A loop tryptophan, with a cluster of aspartates nearby, was the most distinctive residue of this site on uncharacterized protein R132 from Acanthamoeba polyphaga mimivirus.

Target sequence: MDDESRLVAYQKAKYIKENMFGRTFHLHFHILENLANTFEKDDLTYVEIGTFEGGSLSLMMQNKKIKNLIGIDPLCIAGQEENLKKNTVKFNIHGSNVQHIKRYSYDEAIFPILDTLPNGIDILFIDGDHQYQPVINDFNLYYKYVNKGGYIVFDDYQDYRWSPQVMPAVNKIVADIQAGKYSPYKFEVIGCYPNNTGEVVSNIPVHGDMNNEFILKVVDK

Starting minibinder, 66 residues: SIEEIVEKVARKGGLEAAVEVLRRLRELKNAGVTEEEEKEIKDIAALISHKYQSPEVVEEGNKILS

Modelled complex:
Amino acid sequence: MDDESRLVAYQKAKYIKENMFGRTFHLHFHILENLANTFEKDDLTYVEIGTFEGGSLSLMMQNKKIKNLIGIDPLCIAGQEENLKKNTVKFNIHGSNVQHIKRYSYDEAIFPILDTLPNGIDILFIDGDHQYQPVINDFNLYYKYVNKGGYIVFDDYQDYRWSPQVMPAVNKIVADIQAGKYSPYKFEVIGCYPNNTGEVVSNIPVHGDMNNEFILKVVDK
Amino acid sequence: SIEEIVEKVARKGGLEAAVEVLRRLRELKNAGVTEEEEKEIKDIAALISHKYQSPEVVEEGNKILS
Repeated sequence: MDDESRLVAYQKAKYIKENMFGRTFHLHFHILENLANTFEKDDLTYVEIGTFEGGSLSLMMQNKKIKNLIGIDPLCIAGQEENLKKNTVKFNIHGSNVQHIKRYSYDEAIFPILDTLPNGIDILFIDGDHQYQPVINDFNLYYKYVNKGGYIVFDDYQDYRWSPQVMPAVNKIVADIQAGKYSPYKFEVIGCYPNNTGEVVSNIPVHGDMNNEFILKVVDK
Repeated sequence: SIEEIVEKVARKGGLEAAVEVLRRLRELKNAGVTEEEEKEIKDIAALISHKYQSPEVVEEGNKILS
């Protein structure tokens, strides 16, 4: 992804943050827009674990290639659900199908719904519970629904201040992939985005700015 | 201070630390803070509640946010 397209995605995310109801904490989720734009097809399915008040979900609603969006969140934070609903109305400017599943990501009732998706998942955003085991559990429960050529994105890979367990969890997942745990599925490690150096490994951000998404691509299943 | 309470969580992480930070931030808020400090406490409570999406953390965060 080139610098110009990354800047455009960043400006779209900034627009969402400045115009949404409620809060979004960081703009590094703008990379999701760039990932959507890499697809040739225009009927993408986006699934997000952990919608909060709908910052990233609102961004993805505005991408014309995304026809189906599913958010998974128990919506138990005070004021959260009202703001999510308002943002969905405001930002679903293309009339995409938006489904909200008011459940914890480990709730078994979700999986029959995912089993009936006619076209699987093209982009999965793991932004739920940022503790070590929950990150691993979300990956283990959801990776099989992601299409060949699709992406799995982990929020806050190097958020040392608020989410220090995400990086060790993702590193464990990558090690397990390399050890063959998820055979016959194969993944390409795209790495960290956005960053300030241009290289995935060297783009590890420092304290204070919550900093990158970690990206896997499903290359075989 | 807000920063001292938060730094304790950032170093340790985990569910127990998140709940402890929220309880201490609530005590600080209830003892009296500026409008700016109250907004910061609420923003932090929402952030922690989103990132530690367990019932115990959300319950404690909601005592600040409601």

All structures and binding outcomes here were computed, and none was measured. In the starting model, the binder's third helix lay against the target's Trp162, Phe25 and Phe52. Helix 1 reached target Arg161, and helix 4 covered the target loop from Cys76 to Ala78. Each step was compared with the parent sequence, meaning the best design up to then.

With E3W/N62L, predicted affinity fell sharply. In helix 1, tryptophan replaced Glu3's salt bridge to target Arg161 with simple packing. In helix 4, leucine could not reproduce Asn62's hydrogen bonds to the backbone of target Cys76 and Ala78. Either polar loss could have been responsible.

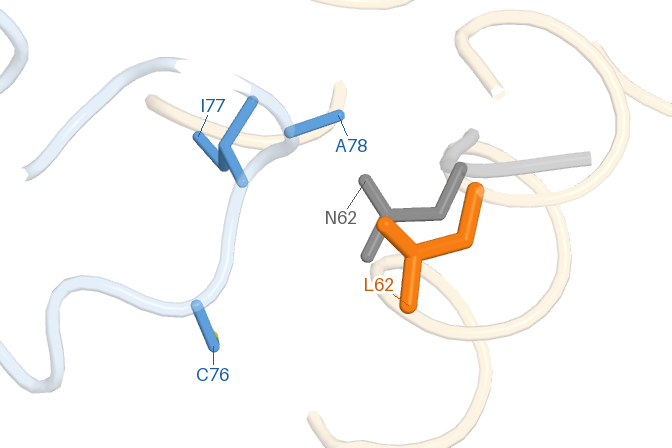
N62L beside target Cys76, Ile77 and Ala78, with the old side chain gray, the new one orange and target residues blue. In every panel, a dashed line is a polar contact in that particular model; only those that persist from model to model count as bonds in the text.

Q53N/L65D left predicted affinity about the same, and the parent sequence stayed. In the binder loop after helix 3, the shorter Asn53 hydrogen-bonded to target Asp73 instead of the Gly128 backbone. Asp65 settled against target Ala78, while Glu3 lost its salt bridge, so gains and losses may have cancelled.

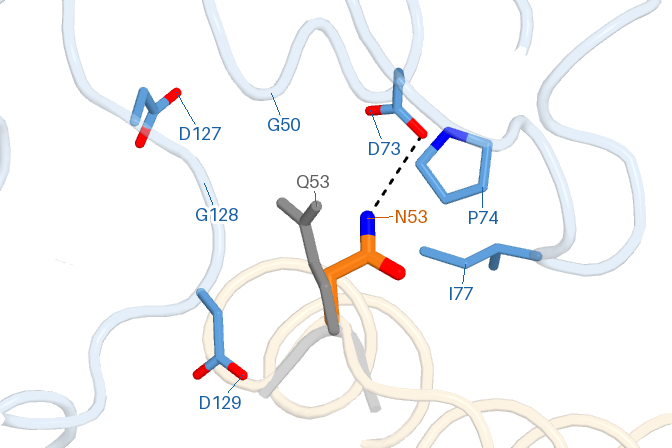
Q53N among target Asp73, Gly128 and Asp129.

E3Q/K51S was predicted to bind more weakly. Lys51, in helix 3, had paired with target Asp156 and Asp159 while leaning on Trp162; serine kept only backbone hydrogen bonding to His130. Gln3 exchanged a salt bridge for a bond to the backbone of target Pro205. Both swaps removed charge pairing, the likely cost.

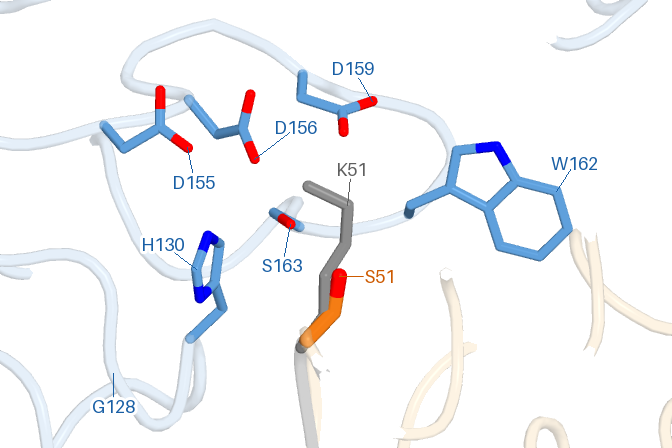
K51S with target His130, Asp156, Asp159 and Trp162.

K42A/L65D came out behind in the prediction. Both positions were peripheral, with residue 42 only grazing target Arg23 and residue 65 grazing Ala78. Elsewhere, Glu3's salt bridge and Asn62's contact with target Ile77 disappeared, but the swapped residues' own contacts explained little.

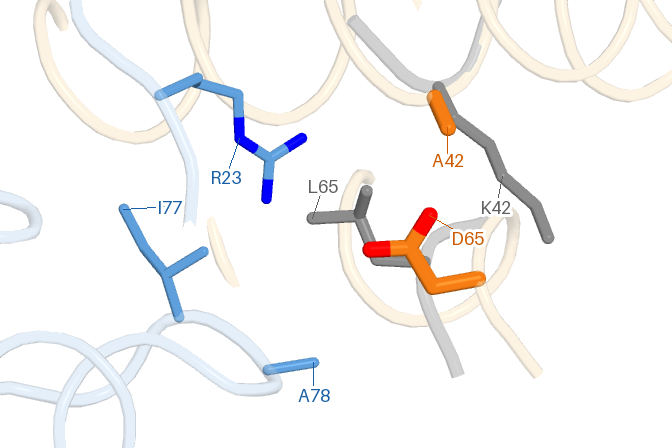
L65D and K42A near target Arg23, Ile77 and Ala78.

K51Y/N62Y was computed to be strongly unfavorable. Tyr51 still touched target His130 and Trp162 and hydrogen-bonded to Asp156, but a neutral ring could not supply salt bridges. Tyr62 gave up asparagine's bonds to the target backbone, and binder His50 lost its bond to target Asp127. Bulk apparently made a poor substitute for polar pairing.

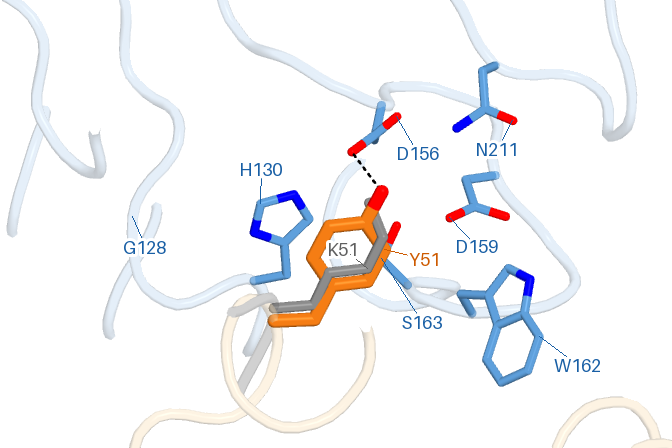
K51Y amid target His130, Asp156, Asp159 and Trp162.

Predicted affinity decreased with K51V/N62W. The short Val51 held on to target His130 alone, presumably leaving the aspartates without a countercharge. Trp62 rested on target Ala78 and, like leucine and tyrosine before it, made no hydrogen bonds to that loop.

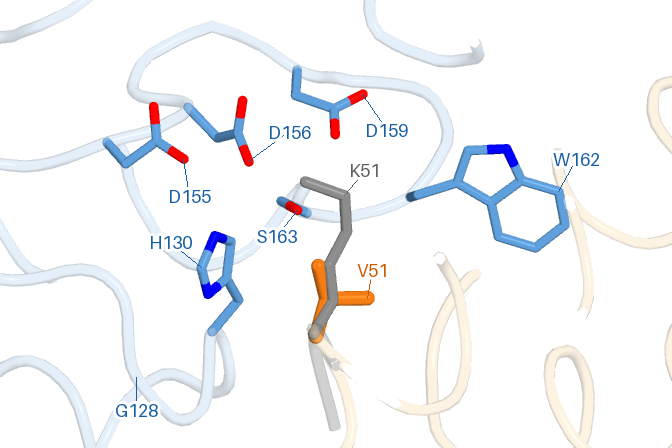
K51V with target His130, Asp156 and Asp159.

The step to D43G/L47I/Q53K came out behind in the prediction. Ile47 preserved leucine's contacts with target Phe25 and Trp162, and Lys53 gained a salt bridge to target Asp73. However, Gly43 abandoned the bridge to target Arg23, and Glu3's bridge went too. Glycine's flexibility may also have loosened helix 3.

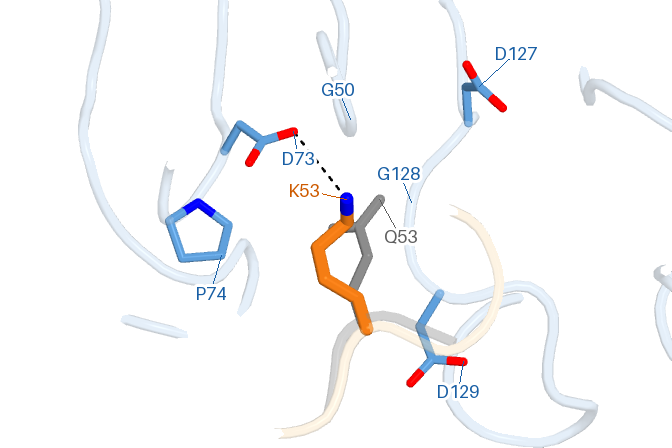
Q53K beside target Asp73, Pro74, Gly128 and Asp129.

For K51H/Q53H, predicted affinity fell slightly. His51 lost the salt bridges and the contact with target Trp162, but hydrogen-bonded to target Asp156 and Ser163, which perhaps softened the loss. His53 lay against target Gly128 and bonded through its own backbone to Tyr104.

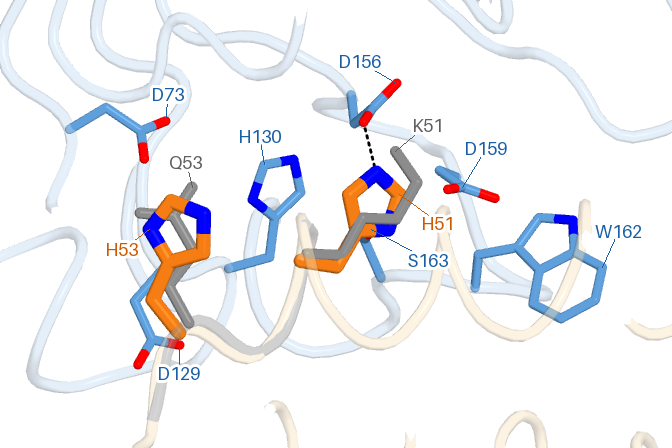
K51H and Q53H with target Asp129, His130, Asp156 and Ser163.

S49M/Y52F/Q53M was predicted to bind more weakly. Met49 and Phe52 kept the existing contacts with target Ile77 and Gln131, whereas Met53 traded the hydrogen bond to target Gly128 for contact with Pro74. Binder Val58 and Asn62 both lost touch with Ile77, possibly crowded by the larger Met49.

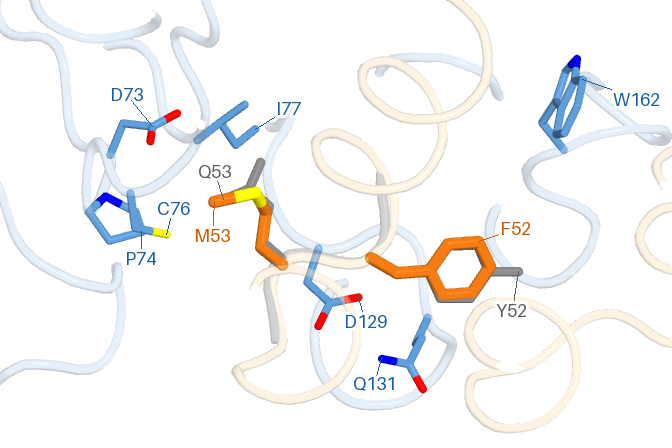
Q53M and Y52F near target Pro74, Asp129 and Gln131.

Predicted affinity rose with Y52T/Q53N, which became the parent sequence. Thr52 still met target Gln131, while Asn53 let go of target Gly128 and only brushed the site. New backbone hydrogen bonds ran from binder Leu15 to Gln131 and from Lys51 to target His130. Smaller loop residues may have eased the fit, but those bonds had also appeared with Q53N/L65D, so they were not a full explanation.

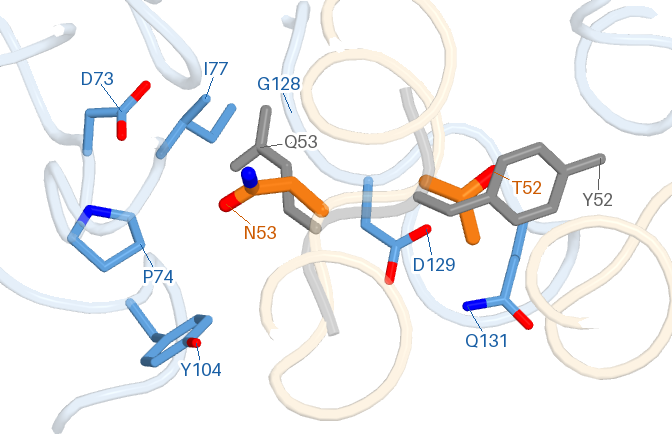
Q53N and Y52T with target Asp73, Gly128 and Gln131.

R11K/G14T/L47M came out level in the prediction and was not kept. Met47 covered target Phe25 and Trp162 as leucine had, suggesting some freedom in hydrophobic shape there. Binder positions 11 and 14 remained at the fringe.

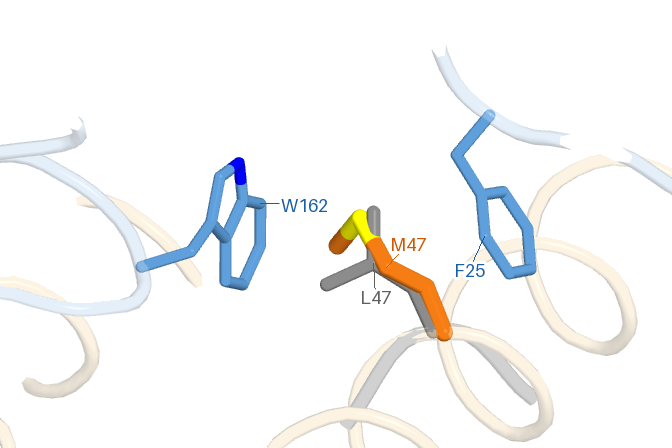
L47M against target Phe25 and Trp162.

R11I/S49L/T52R was computed to be unfavorable. Ile11 found no lasting partner, Leu49 stayed on target Ile77, and Arg52 left target Gln131 to bond with the Trp162 backbone. The cost may have arisen nearby, where binder Ile48 lost contact with Trp162 and His50 lost its bond to target Asp127.

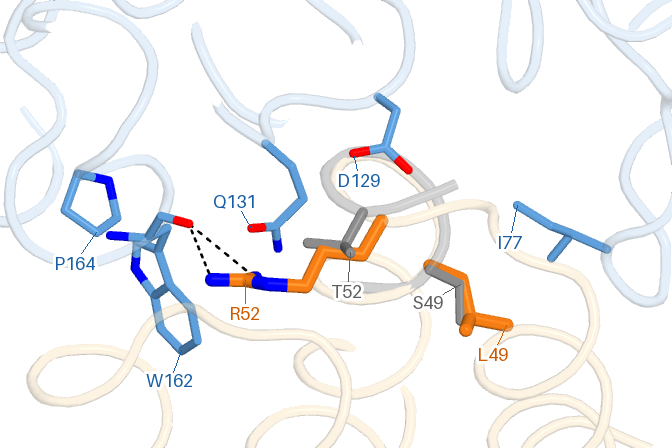
T52R and S49L with target Ile77, Gln131 and Trp162.

V6T/K12E came out slightly ahead in the prediction and was carried forward. Thr6, similar to valine in shape, stayed against target Trp162 and added a hydrogen bond to Arg161, a plausible source of the gain. Glu12 only skimmed target Gln165, and His50's bond to target Asp127 lapsed.

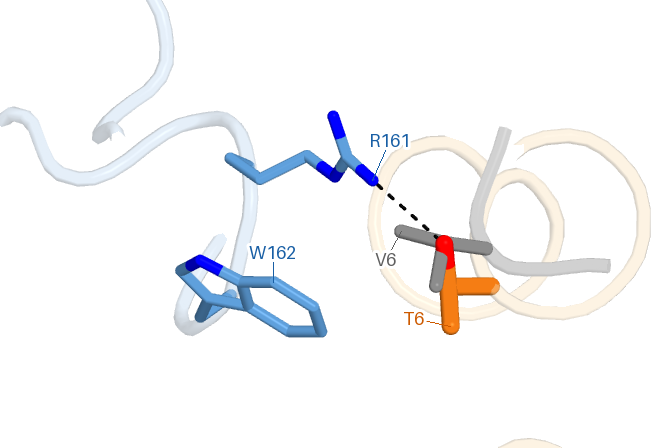
V6T beside target Arg161 and Trp162.

A10G/T52Y/S54T was predicted to bind more tightly and became the parent sequence. Gly10 formed a backbone-to-backbone hydrogen bond with target Arg161, perhaps because losing the methyl allowed a closer approach. The restored Tyr52 both touched target Gln131 and bonded to the Trp162 backbone, while Thr54 stayed marginal. Binder His50 also regained target Asp127, and no single swap could be credited.

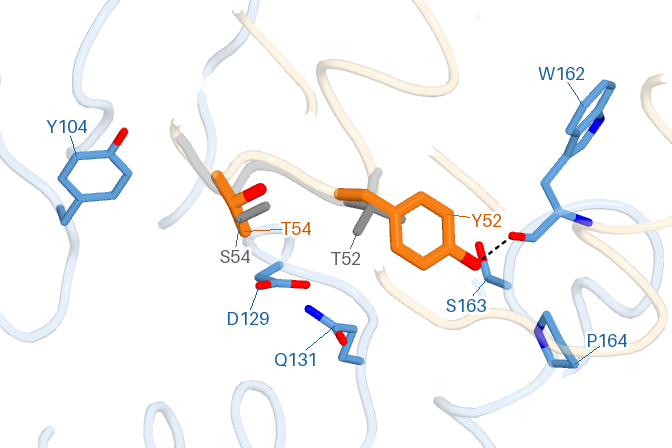
T52Y and S54T among target Tyr104, Gln131 and Trp162.

Predicted affinity hardly moved with V9L/V58F, and the parent sequence stood. Leu9 met target Trp162 as valine had. Phe58 spread beyond target Cys76 and Ile77 onto Pro74 and Tyr104, but backbone hydrogen bonds from binder Thr6 and Gly13 were lost, possibly offsetting the wider contact.

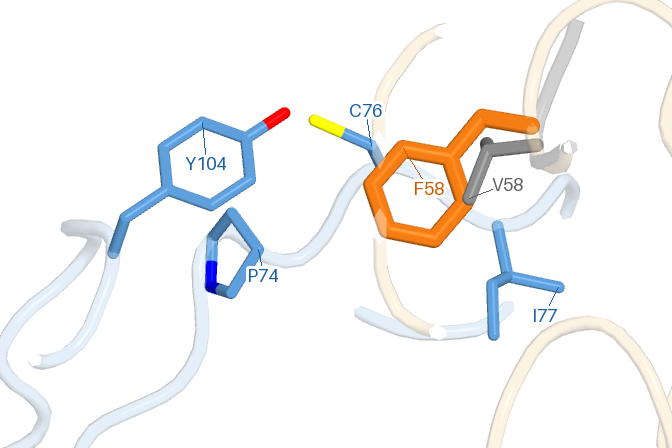
V58F with target Pro74, Cys76, Ile77 and Tyr104.

The best design overall carried V6T/A10G/K12E/Q53N/S54T. It had a confidently modelled interface and came out far ahead of the start in the prediction.

Final sequence: SIEEITEKVGREGGLEAAVEVLRRLRELKNAGVTEEEEKEIKDIAALISHKYNTPEVVEEGNKILS

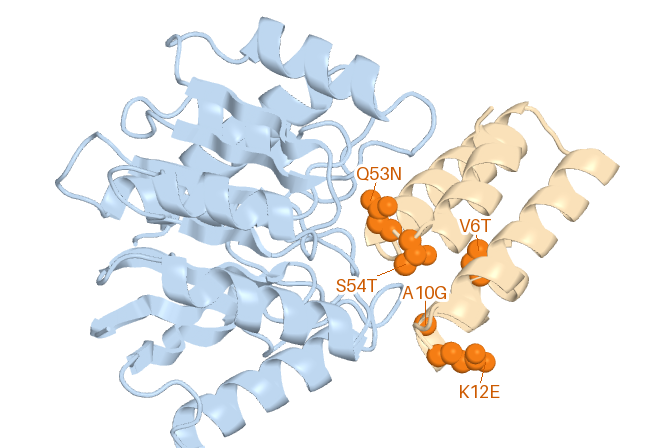
The whole final complex, with the target pale blue, the binder pale orange and side chains differing from the start as orange spheres.

For this target, the predictions favored a hydrophobic cradle around Trp162, built from binder Val9, Ile44, Leu47 and Ile48, with Pro55 and Val58 covering target Tyr104 and Ile77. They also favored matched polar groups: Lys51 for target Asp156 and Asp159, His50 for Asp127, Asp43 for Arg23, and Asn62 for the backbone of Cys76 and Ala78. The best combination placed a small hydroxyl side chain at binder position 6 and glycine at 10 beside target Arg161, with tyrosine at 52 and a short amide at 53.

What to avoid was less certain, since swaps always came in groups. Still, every variant that removed Lys51 or Asp43, put a bulky hydrophobe at 62, or enlarged Ser49 was predicted to bind more weakly.